Client: The target is a nucleotidyltransferase domain-containing protein from Chromatiales, with the sequence MKANRCAPPDLAALAAAVRPLAGRYAWRLVVLFGSVARDGRGRDLDLAVLPRVEPDLLEQGRWWSDLDALVPGIALDLLVLGPATSPLTRFEVMREGRCLFEDTVGLFDREQDRAFFLYADTQWIRDRMRELGHGRGQD

The starting minibinder is NKIDVEEFGKEFLEALLNGTEKEAIALIRRKIMALDPEISEKKYRRYMTIIGAKAAALYEKLIAENQ

The predicted pose of the binder on its target:
Amino acid sequence: MKANRCAPPDLAALAAAVRPLAGRYAWRLVVLFGSVARDGRGRDLDLAVLPRVEPDLLEQGRWWSDLDALVPGIALDLLVLGPATSPLTRFEVMREGRCLFEDTVGLFDREQDRAFFLYADTQWIRDRMRELGHGRGQD
Amino acid sequence: NKIDVEEFGKEFLEALLNGTEKEAIALIRRKIMALDPEISEKKYRRYMTIIGAKAAALYEKLIAENQ
Repeated sequence: MKANRCAPPDLAALAAAVRPLAGRYAWRLVVLFGSVARDGRGRDLDLAVLPRVEPDLLEQGRWWSDLDALVPGIALDLLVLGPATSPLTRFEVMREGRCLFEDTVGLFDREQDRAFFLYADTQWIRDRMRELGHGRGQD
Repeated sequence: NKIDVEEFGKEFLEALLNGTEKEAIALIRRKIMALDPEISEKKYRRYMTIIGAKAAALYEKLIAENQ
């Protein structure tokens, strides 16, 4: 069982430990996000993975298990980035995130740009829904 | 209403072995929604990830026992 509040892991050590897993599983990008990335501490360690091939649930479970073993003492929350990831979630990952691994130089920067443009490009839909009184406001 | 990820992992694996992943996910989603109808996207994702991990561990154990 993992504690509700923990000291953050050494980010350089985590990035180094993630690298062999990224090679094994063909991850393109691994991003630390959420409160640990933003504030240096949190109840959960949030990791986002952009894979080369979208995993089934068993494969995603294996990824979680291997990553969880690297961070004893904090609850790991794994987000696999894919077509179903909402523009807001993708934007929040990329805006606040810290890159732990990228398989090519500049990939994280390009994914930040893409996430920003996708979120901005969908803002008119959120505004339209707010005008009609149907939607939740995006902030 | 407590979601038992070990039990749900077993159920997911059984459903996967007797059908498709889509059907197995749908089964588990229905059970989660019955127990927590207002579950957030983040909380749902966390449960499904851990359920997948439990299923994968069980599958690997069963494969090893048949060697």

Consultant: All the structures and binding outcomes we discuss come from computation, and none from measurement.

Client: The first step is E60N. What happens?

Consultant: It is predicted to destabilize the complex. The binder's Glu60, in helix 3, forms a salt bridge with target Arg62, and the Asn variant has no reliable docked position. Losing the negative charge is the likely cause, so the starting design remains the parent sequence.

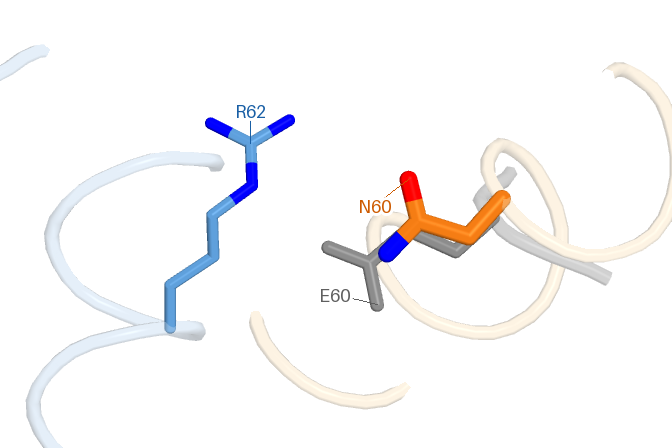
E60N beside target Arg62, with the old side chain gray, the new one orange and target residues blue. Throughout, dashed lines are the polar contacts of just the one model drawn; the text goes by what most predictions agree on, which may be fewer bonds.

Client: What about F12H with A53R?

Consultant: Predicted binding is weaker, and neither is kept. Binder Phe12, in helix 1, rests on target Leu57 and Leu58, while Ala53, in helix 3, lies against target Gly61 and Trp64. The variant's placement is uncertain. Histidine may be too polar for the leucines, or arginine too bulky for its site.

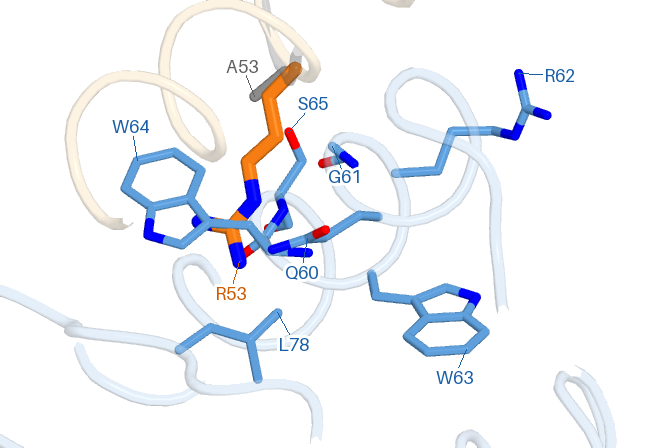
A53R overlaid on the parent's pose, near target Gly61, Trp64 and Ser65.

Client: And L62V?

Consultant: This mutation is predicted to stabilize the complex and enters the parent sequence. Neither leucine nor valine at this helix 3 position touches the target consistently, so the contacts don't explain the gain.

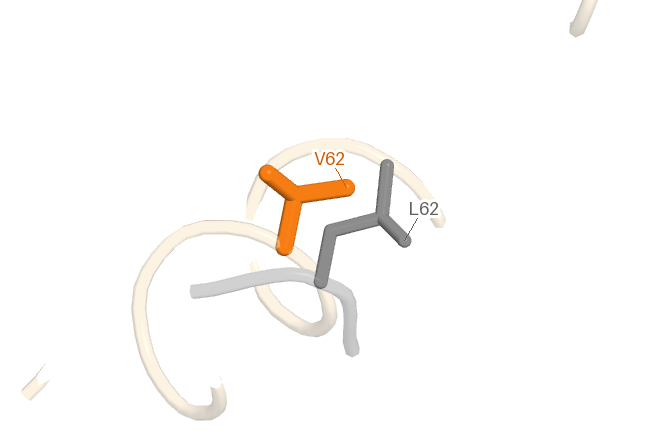
L62V, with no target residue near enough to draw.

Client: How does M48A fare?

Consultant: Predicted binding is much weaker, and Met48 stays. This binder residue in helix 3 only grazes target Leu57, yet the alanine variant has no dependable pose. So light a contact hardly explains the loss; methionine may also support the binder's own packing.

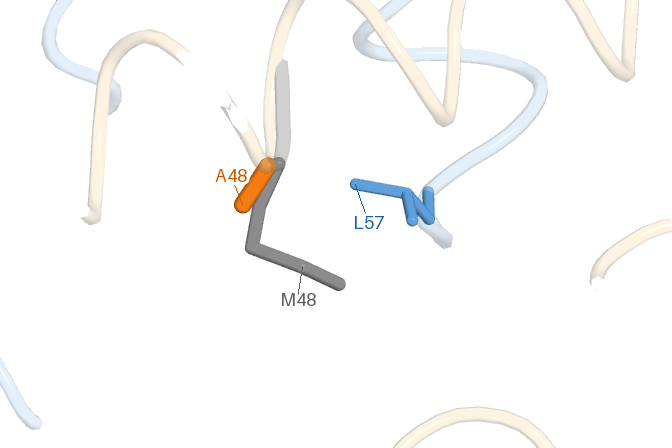
M48A overlaid on the parent's pose, beside target Leu57.

Client: What does E21R do?

Consultant: It is predicted to destabilize the complex greatly and is dropped. Binder Glu21, in helix 2, sits against the similarly charged target Asp56 and hydrogen-bonds to the backbone of target Leu57. Arginine might seem a better partner for aspartate, but the variant cannot be placed reliably. The hydrogen bond and fit probably matter more than the charge repulsion.

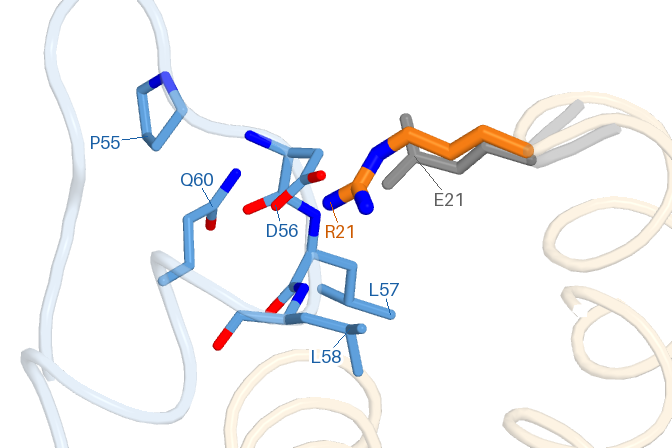
E21R overlaid on the parent's pose, near target Asp56 and Leu57.

Client: Suppose we combine F12T and T49I.

Consultant: Predicted binding is stronger, and both join the parent sequence. In helix 3, binder Thr49 contacts target Trp64, whereas Ile49 also reaches target Leu78. Binder Thr12 gives up phenylalanine's packing and just brushes target Leu57, which binder Met48 now packs against. Isoleucine's larger nonpolar surface plausibly helps, though this step doesn't isolate it.

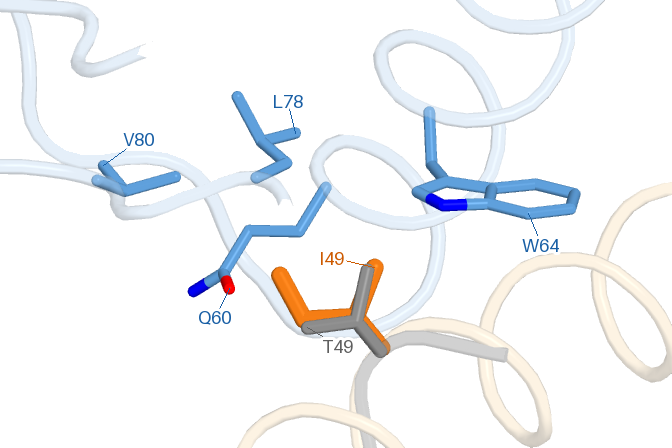
T49I among target Gln60, Trp64, Leu78 and Val80.

Client: What comes of G52L with A56I?

Consultant: Together they are predicted to destabilize the complex severely, so both are discarded. In helix 3, binder Gly52 lightly touches target Leu57, Leu58 and Gly61, and Ala56 rests on target Leu58. With the larger side chains, no convincing pose emerges. Either could be crowding the closely facing helices.

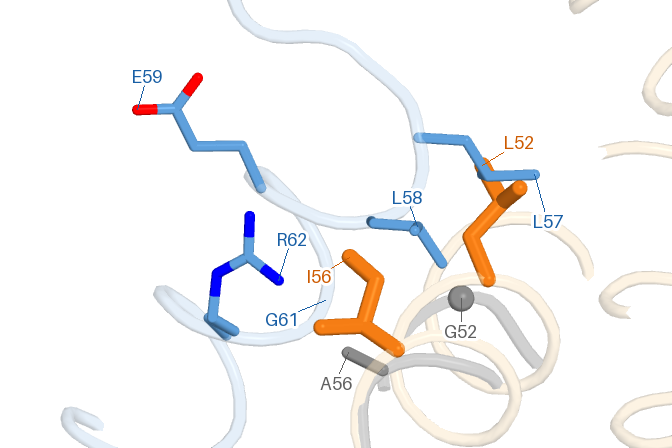
G52L and A56I overlaid on the parent's pose, near target Leu57, Leu58 and Gly61.

Client: And T12F, R29K and K43E in one step?

Consultant: Predicted binding is stronger, and all three carry forward. Restored Phe12 covers target Leu57 and Leu58 again, although binder Met48 and Ala56 lose their packing on those leucines. Binder positions 29, in helix 2, and 43, in helix 3, have no lasting target contact before or after. The aromatic ring is a plausible contributor, but the credit can't be divided.

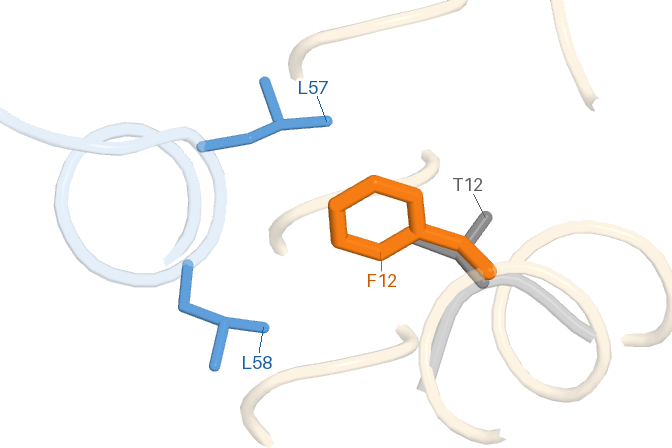
T12F beside target Leu57 and Leu58.

Client: What about G52Y?

Consultant: Much weaker binding is predicted, so Gly52 remains. Its light contacts with target Leu57, Leu58 and Gly61 give way to an unresolved pose. This mutation stands alone, which strengthens the inference that the position has no room for bulk.

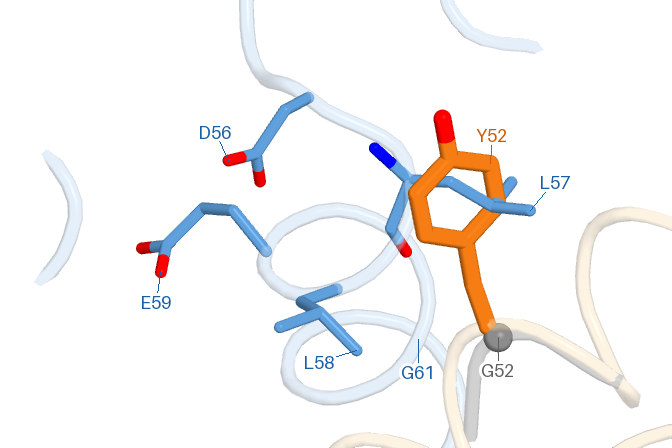
G52Y overlaid on the parent's pose, near target Leu57, Leu58 and Gly61.

Client: How does E60D compare?

Consultant: It is predicted to stabilize the complex and joins the parent sequence. Binder Asp60 keeps the salt bridge to target Arg62, perhaps with less flexibility to lose than glutamate. Since similarly sized asparagine fares worse, the charge appears to be what this site needs.

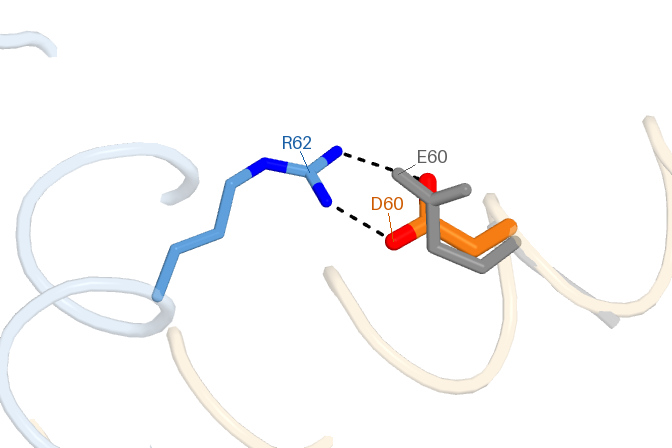
E60D beside target Arg62.

Client: And N1S?

Consultant: Predicted binding is essentially unchanged, and the parent sequence keeps Asn1. Neither residue in this terminal loop engages the target steadily. Binder Lys42 loses its salt bridge to target Asp46, with little apparent cost.

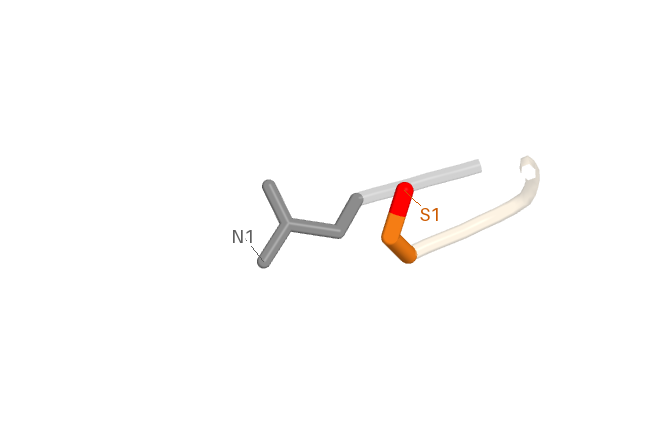
N1S, with no target residue close enough to show.

Client: What happens with L35I and A57P?

Consultant: The pair is predicted to stabilize the complex, and both are adopted. Binder positions 35, in helix 2, and 57, in helix 3, make no regular target contact in either form. Elsewhere, binder Met48, Ile49 and Tyr59 gain packing on target Leu57, Gln60 and Leu58, respectively, while the Lys42 bridge to target Asp46 disappears. Proline can bend a helix, so the binder may sit differently, but either mutation could be responsible.

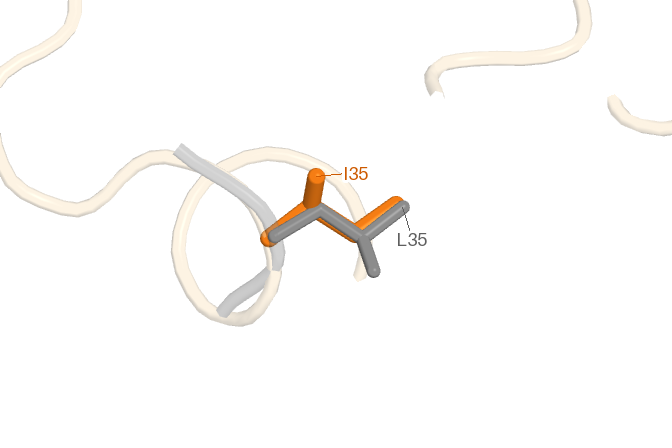
L35I, with no target residue in drawing range.

Client: What does A53S change?

Consultant: Predicted binding stays about the same, and Ala53 is retained. Binder Ser53 keeps alanine's contact with target Gly61 but loses the one with Trp64. Serine is apparently small enough to fit, without offering an advantage.

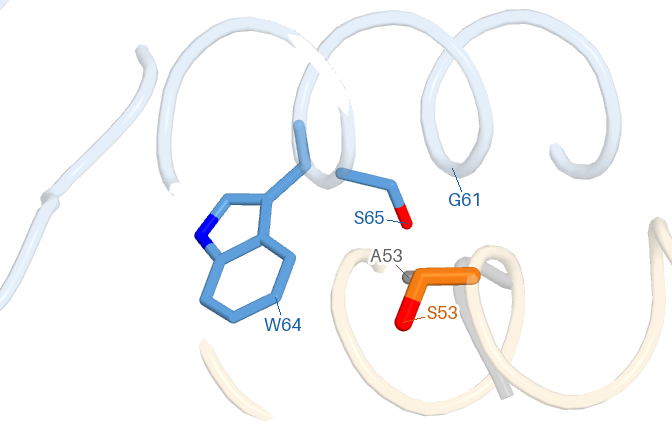
A53S near target Gly61, Trp64 and Ser65.

Client: How about K42R with I49K?

Consultant: Predicted binding is weaker, so neither is kept. In helix 3, binder Arg42 extends lysine's salt bridging from target Asp77 to Asp44 and Asp46 as well. Binder Lys49 still lies against target Gln60 and Trp64 and adds a hydrogen bond to Gln60, but loses isoleucine's contact with Leu78. A charge in this largely nonpolar site may cost more than the new polar contacts repay, though the mutations aren't separated.

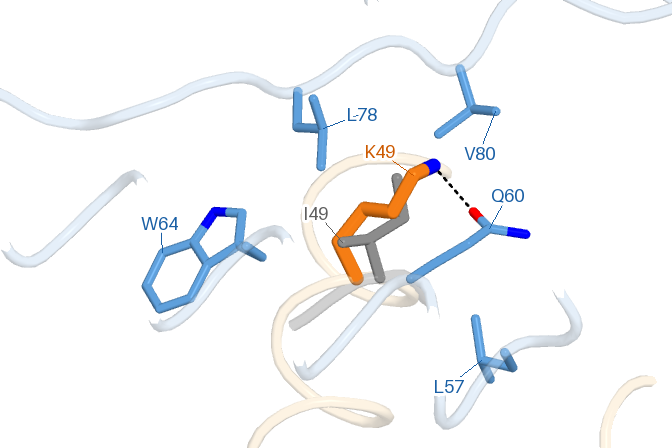
I49K among target Gln60, Trp64 and Leu78.

Client: And M48I with G52P?

Consultant: These are predicted to destabilize the complex and are left out. Binder Ile48 loses methionine's packing on target Leu57. Binder Pro52 presses on that leucine in place of glycine's light contacts, and binder Glu21 and Ile25 pack on it too. The lost methionine contact or a proline-distorted helix could outweigh those additions.

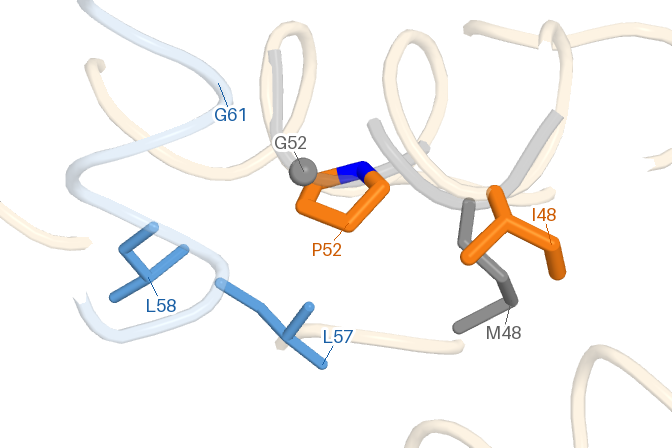
M48I and G52P near target Leu57, Leu58 and Gly61.

Client: What is the result of F12N with E21P?

Consultant: Predicted binding is far weaker, and the parent sequence stands. Neither new residue holds a target contact. The binder loses Phe12's packing on target Leu57 and Leu58, along with Glu21's contact with Asp56 and hydrogen bond to Leu57. Binder Leu16 also leaves target Leu58. That side of the interface seems to come loose, with either mutation possibly to blame.

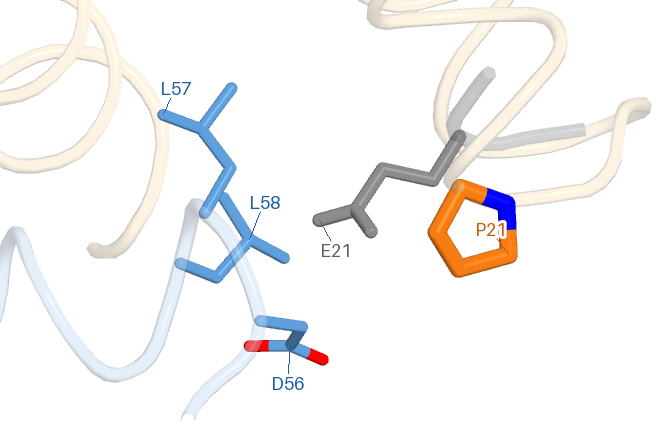
E21P near target Asp56, Leu57 and Leu58.

Client: Which design is best overall?

Consultant: The one carrying R29K, L35I, K43E, T49I, A57P, E60D and L62V. Its predicted binding is much stronger than the starting design's, and its interface is modelled with confidence. Its sequence is NKIDVEEFGKEFLEALLNGTEKEAIALIKRKIMAIDPEISEKEYRRYMIIIGAKAAPLYDKVIAENQ

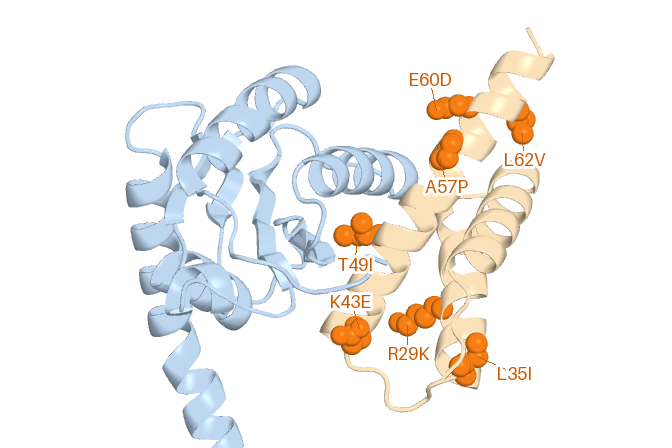
The final complex, with the target pale blue, the binder pale orange and side chains that differ from the start as orange spheres.

Client: So what does this target want from a binder?

Consultant: The predictions favor nonpolar cover for target Leu57 and Leu58, supplied by binder Phe12, Leu16, Met48 and Tyr59, and for target Trp64, supplied by Ile49, Ile50 and Ala53, with Ile49 reaching Leu78. They favor glycine at binder position 52 and a small residue at 53, facing target Gly61.

Among polar contacts, the preferred design has Asp60 paired with target Arg62, Lys42 with target Asp77, and Glu21 hydrogen-bonded to the target's Leu57 backbone. The predictions argue against bulk at binder position 52, trimming Met48 to alanine, neutralizing position 60 or reversing Glu21's charge. Less certainly, since the evidence comes from combined mutations, they also disfavor a charge at 49 and a polar residue at 12.